Edits to a minibinder against a plant procollagen-proline 4-dioxygenase

The binder covered a largely nonpolar surface of procollagen-proline 4-dioxygenase from Mesangiospermae, made up of an exposed strand near the N-terminus, adjoining strands and loops, and the end of a helix. The starting design, an 83-residue minibinder, paired its second strand with that exposed strand. All structures and binding changes described here were computed, not measured.

Target sequence: MPYGETGDGSVQVIPFQLLSWKPRALYFPEFATAEQCQSIIKMAKSNLKPSTLALRKGETDESTKGTRTSSGTFISASEDKTGILDAIEQKIARATMLPKTHGEAFNILRYNIGQKYDSHYDAFNPAEYGPQKSQRIASFLLYLSDVEEGGETMFPFENGAKIGMGFDYRKCTGLKVKPRKGDGLLFYSVFPNGTIDQLSLHGSCPVIEGEKWVATKWIRDQVEEE

Starting binder sequence: MEISLTVKGEDGNIFNGELKMRDNDKEMYMIFIFKEDDGKYTLALMNKDGIHDIYTSEDLEEVIEEAKKLAKKLGIKLHIELE

A model of the two together, with the target as the first chain:
């Protein structure tokens, strides 16, 4: 019996919306409760550090300053005595059908007014980053707060828009997903054959009013060490 | 595994659905059909490897037939409702 004595065979129902096909993005309303969101923020608040950026060939910290201005902290589900991150991690695995063991630790992020993350890919192109032991294939974002204005997750190339037109990676354009506390956003960075989906370019628009808290779960194509 | 899809869209690209899973399902996947911007219908399969394009046609009945074949092969009860 995998689920204790009350394993009555009840069906778990997870509502979703197909938000975009190109790139492949699903939206999950009310994926977590407000209480879960508040608890995650509390866990992370005292340990925030400036977010870092994976550097491509020829880049430096100075040449990429201002690209990602959030702060955050990584917390694994095993570090959380409350069990909240474990419950969310299990629900993500069910909703995505991707193994729980392929997920990185949660990256709990805060964006204050004016903070952003310019357009980028979550997948690592080996030509730019060198050989990779494993690849990020999907990203799950759990919004932990409402944002009064700004802070949208954007997909500038949604449905093929503007690709190859000298795109300014700093602009907040394209499909925009408004953060709502407890809602989830899943998007895929690669096709099933492992090639990077160019349309999965995304970013976090500048926060105009309020603050944005989000928990990011990057999911890889192989088991991730705890 | 039983999958229930309700496609409600004011355009052909957006739909709502529910993923229904039983506690003892060992392999997890979902089949869904949607209308693309160019008017064609696409059958997709979601599994542990991502979301796969399975079949695309201008003829919805062809796509539904392919979905039924795939569902039978996978042992899935398929419910399709389109607007």
């Amino acid at each position: 019996m995998p689920y204790g004595e009350t394993g009555d065979g009840s069906v778990q129902v997870i509502p979703f919306q197909l938000l975009s096909w190109k790139p492949r993005a699903l939206y999950f309303p009310e994926f977590a409760t407000a209480e879960q969101c508040q608890s995650i923020i509390k866990m992370a608040k005292s340990n925030l550090k400036p977010s870092t950026l994976a550097l491509r060939k020829g880049e430096t910290d100075e040449s990429t300053k201002g690209t990602r201005t959030s702060s955050g902290t990584f917390i694994s589900a095993s570090e959380d005595k409350t069990g909240i991150l474990d419950a969310i991690e299990q629900k993500i695995a069910r909703a995505t059908m991707l193994p729980k063991t392929h997920g990185e630790a949660f990256n709990i992020l805060r964006y204050n007014i004016g903070q952003k993350y310019d357009s980028h890919y979550d997948a690592f192109n080996p030509a730019e980053y060198g050989p990779q032991k494993s690849q990020r294939i999907a990203s799950f974002l759990l919004y932990l707060s409402d944002v009064e204005e700004g802070g949208e997750t954007m997909f500038p190339f949604e449905n093929g828009a503007k690709i190859g037109m000298g795109f300014d990676y700093r602009k907040c354009t394209g499909l925009k997903v408004k953060p709502r506390k407890g809602d989830g956003l899943l998007f895929y960075s690669v096709f099933p054959n492992g090639t990077i989906d160019q349309l999965s370019l995304h970013g976090s628009c500048p926060v105009i009013e309020g603050e944005k808290w989000v928990a990011t779960k990057w999911i890889r194509d192989q088991v991730e060490e705890e | 595994m039983e999958i229930s899809l309700t496609v409600k869209g004011e355009d052909g690209n957006i739909f709502n659905g529910e993923l229904k899973m039983r506690d003892n399902d060992k392999e997890m996947y979902m089949i869904f059909i949607f209308k693309e911007d160019d008017g064609k219908y696409t059958l997709a399969l979601m599994n542990k490897d991502g979301i796969h394009d399975i079949y695309t046609s201008e003829d919805l009945e062809e796509v539904i037939e392919e979905a039924k074949k795939l569902a039978k092969k996978l042992g899935i009860k398929l419910h399709i409702e389109l607007e």

Each mutant was made from the best design so far and compared with it. Edits always refer to the binder.

In the I14M mutant, the binder's predicted hold on the target was stronger. The loop isoleucine had only grazed target L18, whereas methionine packed against target Q17 and L19, presumably because its longer, flexible chain reached further. Although a salt bridge between binder D53 and target R24 was lost, the edit was carried forward.

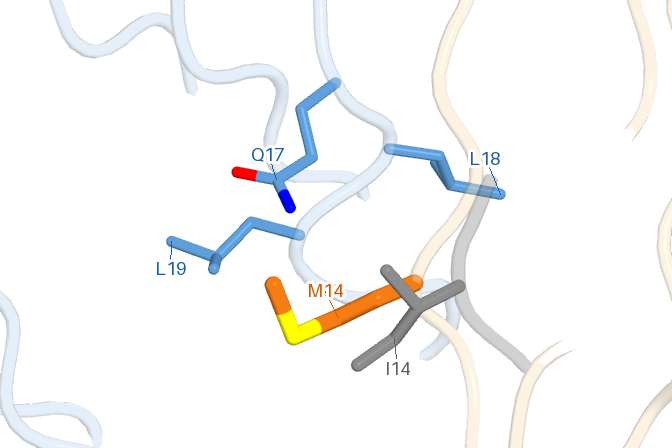
I14M beside target Q17, L18 and L19, with the old side chain gray, the new one orange and target residues blue. Here and below, any dashes link polar atoms that lie close in one sampled model; some don't hold up in repeat predictions, and the text doesn't count them.

The F15D, G17M, E18A mutant was predicted to bind far worse. Binder F15, in a loop, had packed on target L18 and shared a backbone hydrogen bond with it. In the second strand, binder G17 had paired with target F16, and binder E18 had rested on target V13. The mutant could not be placed reliably on the target. Disrupted strand pairing was a plausible cause, but no single edit could be blamed.

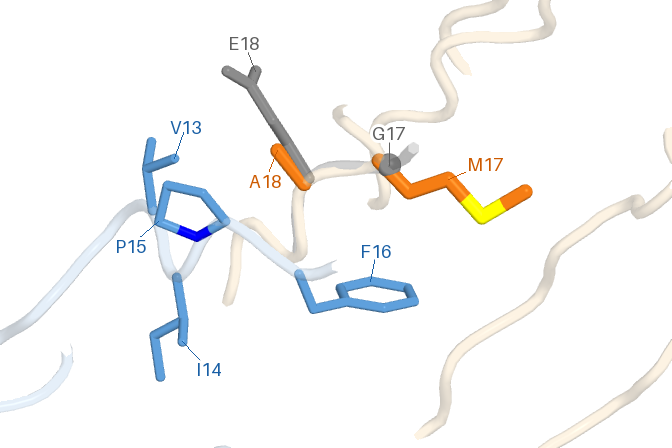
E18A and G17M with target V13, I14, P15 and F16.

With D23Y, M30I and N47Q, binding was expected to be compromised. Tyrosine at loop position 23 kept a backbone hydrogen bond to target S10 but exchanged a salt bridge with target R94 for packing. In the third strand, I30 lay against target M97 instead of target F16, which binder F32 now contacted. Position 47 remained marginal. Losing the charge pair or reshuffling the nonpolar contacts could each have been costly.

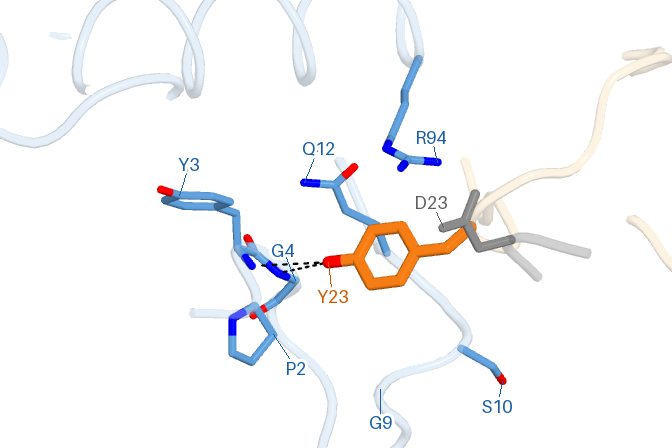
D23Y with target G9, S10, Q12 and R94 among the surrounding residues.

In the L5I, D37H, A44D mutant, the modelled hold was much weaker. Binder L5 had made no consistent target contact, loop residue D37 had hydrogen-bonded to target N159, and A44, in the fourth strand, had packed on target W21. No dependable complex emerged. A carboxylate pressed against tryptophan would be unfavorable, although that edit was not tested alone.

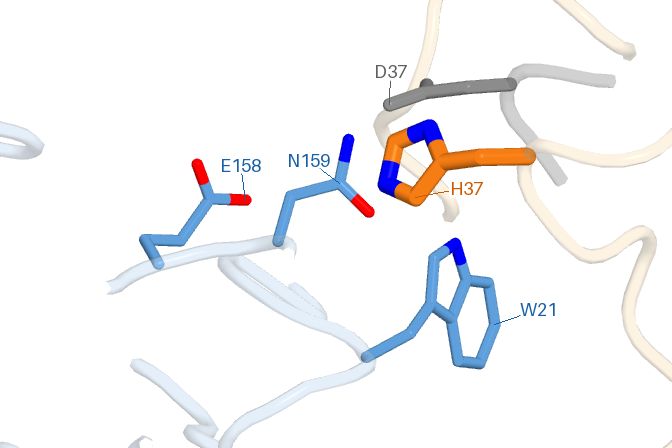
D37H near target W21, E158 and N159.

The M21Y mutant was predicted to bind better. Methionine, in the second strand, had formed a backbone hydrogen bond with target Q12. Tyrosine preserved it and added packing against target Q12, I14 and R94, suggesting that a broad ring suited the space between the target's strand and helix. Binder N16 also gained a hydrogen bond to target Q17, and binder L19 and R22 gained packing, while binder F15 loosened from target L18. This became the best design so far.

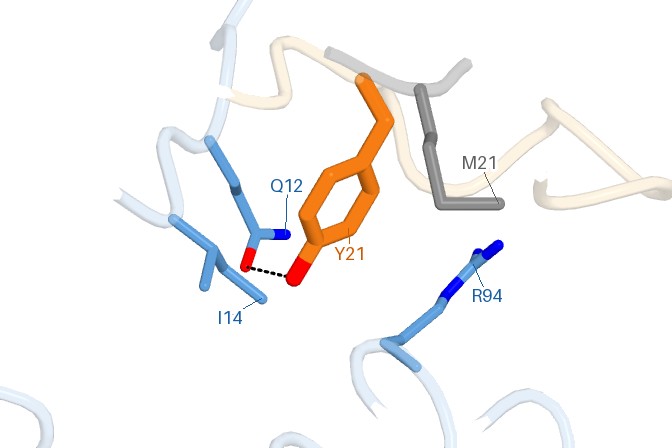
M21Y with target Q12, I14 and R94.

M28G was expected to leave binding essentially untouched. The loop methionine had packed on target R94 and M97, and glycine merely brushed the latter. Other contacts shifted in both directions, with binder L19 leaving target F16 and reaching target M97. The methionine side chain thus appeared dispensable, but the edit was not kept.

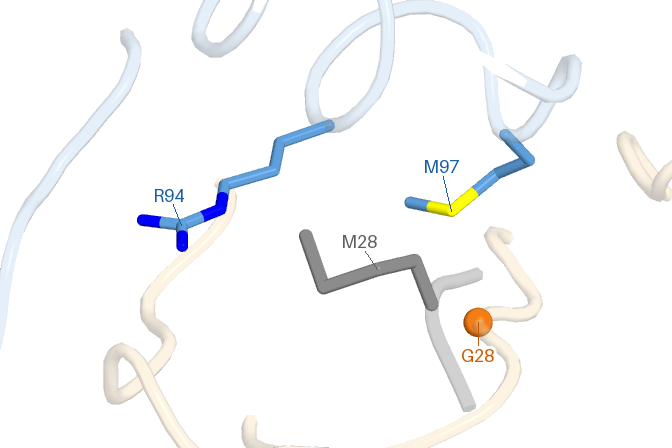
M28G with target R94 and M97.

In the G17I, F34H, E36L mutant, the computed hold was far weaker. Binder I17 retained the backbone bond to target F16 and added packing there. In the third strand, H34 contacted target L18 and W21 as phenylalanine had, and L36 packed on target W21, which glutamate had hardly reached. However, binder M30 lost target F28 and binder F32 lost target L26. Added bulk may have propped the binder away from these residues, or histidine may have been too polar for its site.

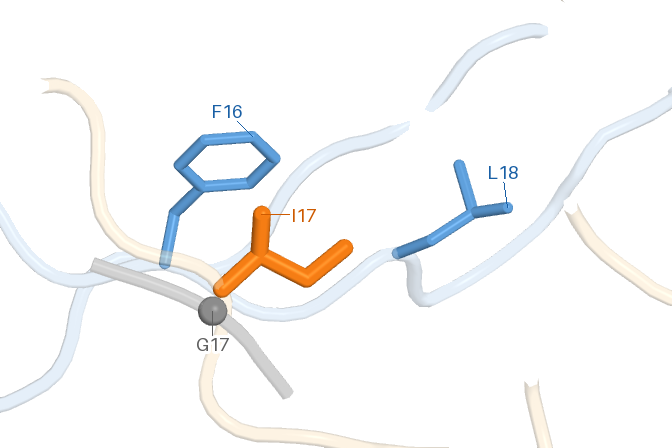
G17I with target F16 and L18.

The L19N, I31V, N47F mutant was predicted to bind much worse. Binder L19 had hydrogen-bonded through its backbone to target I14 and packed on target I14 and F16, whereas binder I31 and N47 had made only glancing contacts. No trustworthy arrangement was found for the mutant. Placing a polar amide in the leucine's nonpolar site was the likeliest cause, though the three edits were not separated.

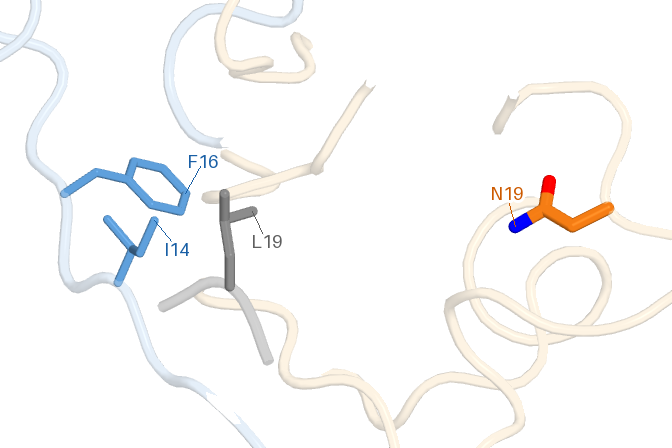
L19N with target I14 and F16, the mutant laid onto the earlier design's pose.

If A44Y were made, binding would be expected to suffer. Tyrosine packed on target W21, as alanine had. Binder M30 moved from target F28 to L26, binder L19 lost its packing on target I14, and binder N16 lost its hydrogen bond to target Q17. These scattered changes suggested that the large ring displaced the binder from a close fit against the tryptophan.

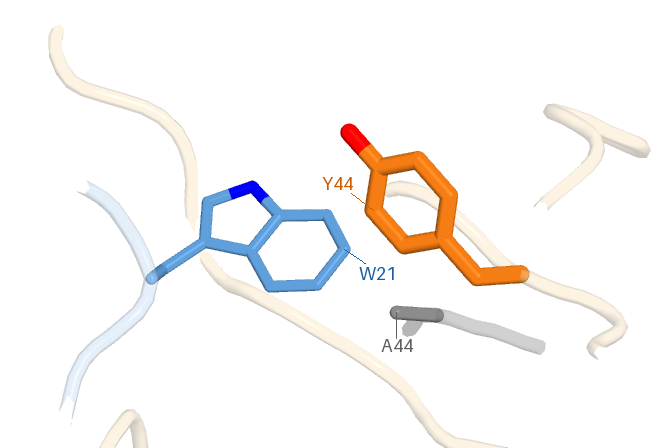
A44Y with target W21.

In the D25N, D37N, A44S mutant, the predicted hold was greatly weakened. Binder loop residue 25 lost its backbone hydrogen bond to target R94, and N37 scarcely reached target N159, while S44 still lay on target W21. Binder L19 slipped from target I14 and F16 onto M97, and binder D23 regained a salt bridge with target R94. Removing two negative charges or placing a hydroxyl against the tryptophan might have been responsible.

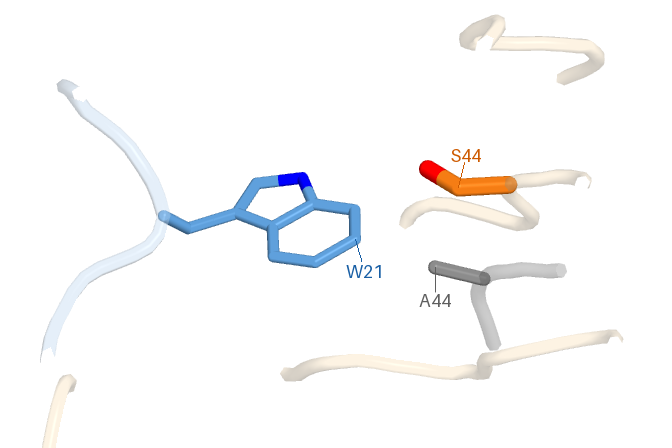
A44S with target W21.

The D23E mutant was computed to bind about equally well. Aspartate had sat near the like charge of target D8, and glutamate avoided this while keeping the backbone hydrogen bond to target R94. The repulsion was apparently of little consequence, and aspartate was retained.

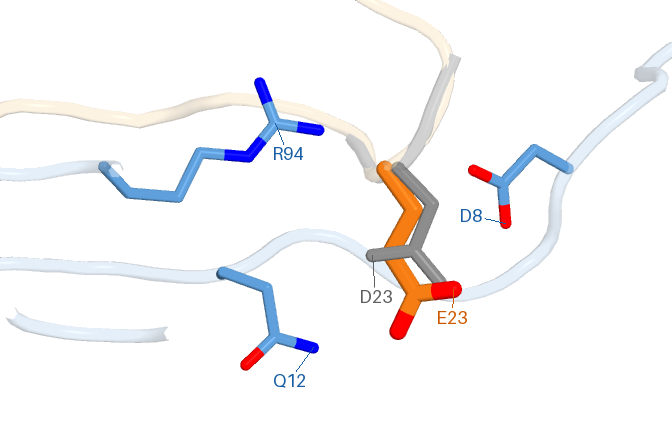
D23E with target D8, Q12 and R94.

With G17D alone, predicted binding was severely compromised. Glycine had paired through its backbone with target F16, and the mutant yielded no credible complex. Together with the methionine and isoleucine mutants, which carried other edits too, this suggested little room for a side chain here. A charge beside the target's phenyl ring would be especially unwelcome.

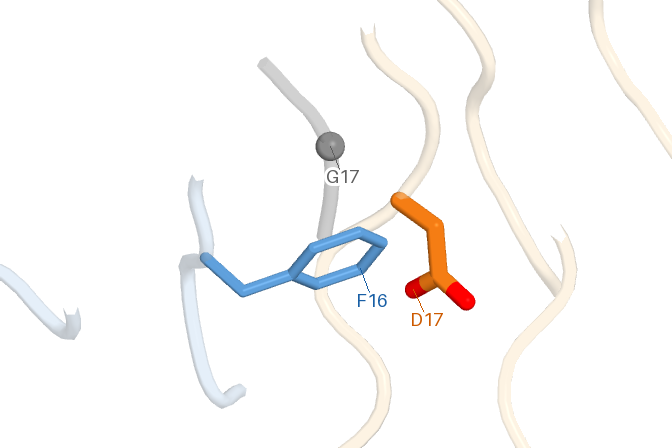
G17D with target F16, the mutant laid onto the earlier design's pose.

In the D37E mutant, the modelled hold was practically unchanged. Both acids hydrogen-bonded to target N159, so the binder loop seemed able to absorb an extra methylene group. The edit was not carried forward.

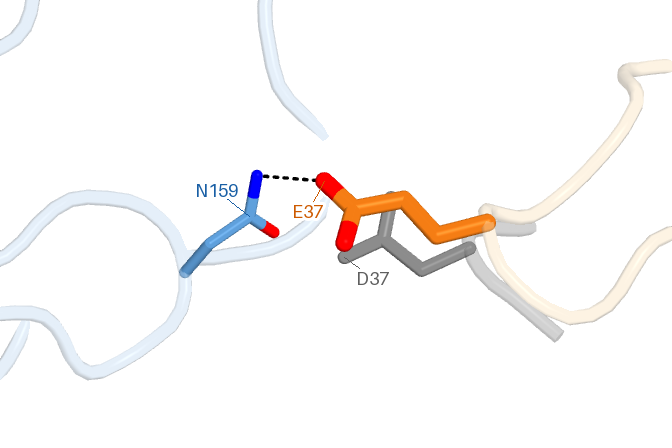
D37E with target N159.

The M28I mutant was predicted to bind worse. Isoleucine packed on target R94 and M97, just as methionine had. The hydrogen bond from binder N16 to target Q17 disappeared, but it had also done so with glycine at position 28, at no evident cost. The contacts therefore did not explain the result, although a β-branched residue may have suited this loop poorly.

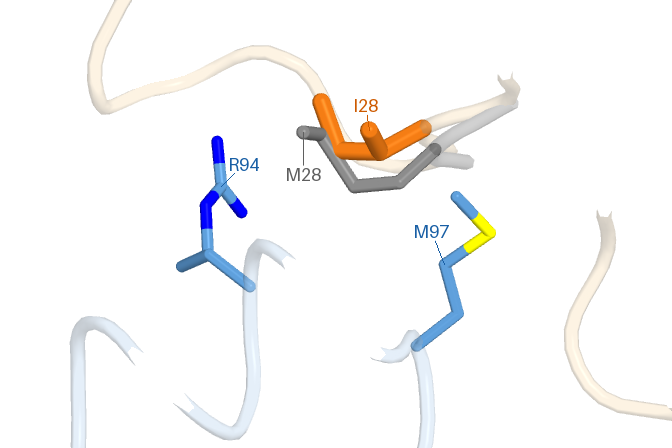
M28I with target R94 and M97.

D25E was expected to leave binding much as it was. The backbone hydrogen bond to target R94 survived, as might be anticipated for a main-chain contact. Binder D23 engaged target S10 and binder D53 recovered its salt bridge with target R24, without evident benefit, and the best design so far stayed in place.

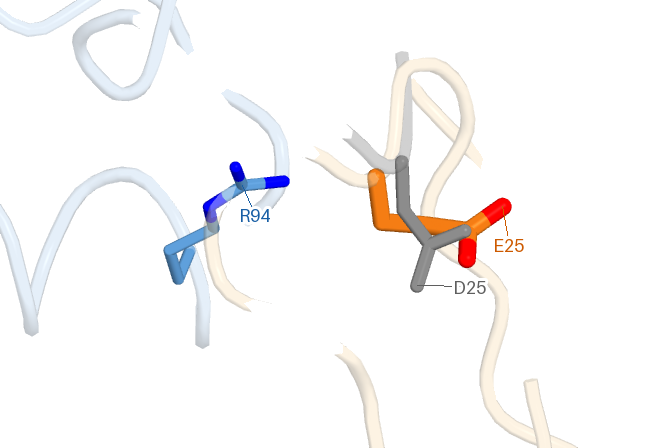
D25E with target R94.

In the V7I, F15V, H52E mutant, the computed hold was stronger. Position 7, in the first strand, made no consistent target contact with either residue. Binder F15 had only skimmed target F16, Q17 and L18, whereas valine formed a backbone hydrogen bond with target L18. In the fifth strand, E52 gave up histidine's packing on target P192 and only grazed it and target W21. Restored backbone pairing may have helped, but no edit could be credited individually, and all three were carried forward.

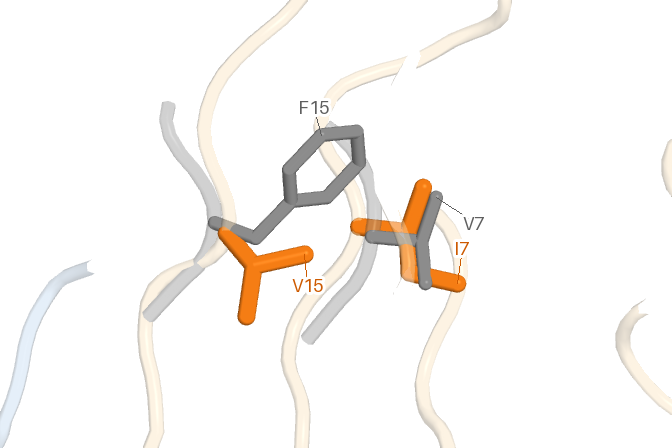
F15V and V7I, with no target residue close enough to be drawn.

The N16T, N47D, D53A mutant was expected to bind about equally well. Threonine, in the second strand, replaced a hydrogen bond to target Q17 with packing, and binder positions 47 and 53 remained at the fringe of the interface. The hydrogen bond from binder D37 to target N159 was also lost, suggesting that neither polar contact was essential. These edits were not kept.

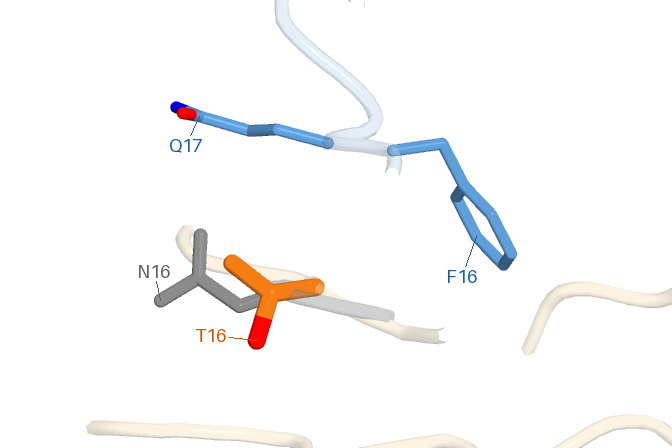
N16T with target F16 and Q17.

The best design overall carried V7I, I14M, F15V, M21Y and H52E. It was predicted to bind far better than the starting design, and its interface was modelled with confidence.

Final binder sequence: MEISLTIKGEDGNMVNGELKYRDNDKEMYMIFIFKEDDGKYTLALMNKDGIEDIYTSEDLEEVIEEAKKLAKKLGIKLHIELE

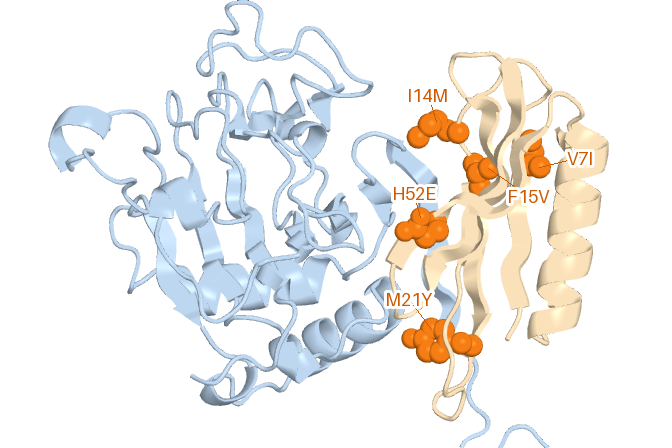
The final complex, with the target pale blue, the binder pale orange and side chains that differ from the start as orange spheres.

The predictions favored a binder whose positions 15, 17, 19 and 21 paired through the backbone with target L18, F16, I14 and Q12, respectively. Single edits supported methionine at binder position 14, glycine at 17, tyrosine at 21 and a small residue, alanine, at 44 against target W21. Nonpolar binder residues L19, M30, F32, F34, M46 and I51 covered the patch around target F16, L18, W21, L26 and M97, although none was tested alone. Either acid served at binder positions 23, 25 and 37, and peripheral salt bridges brought little apparent gain. The predictions argued against aspartate at 17, tyrosine at 44 and isoleucine at 28. Less certainly, because the evidence came from combined edits, they also disfavored other side chains at 17 and polar residues at 19, 34 and 44.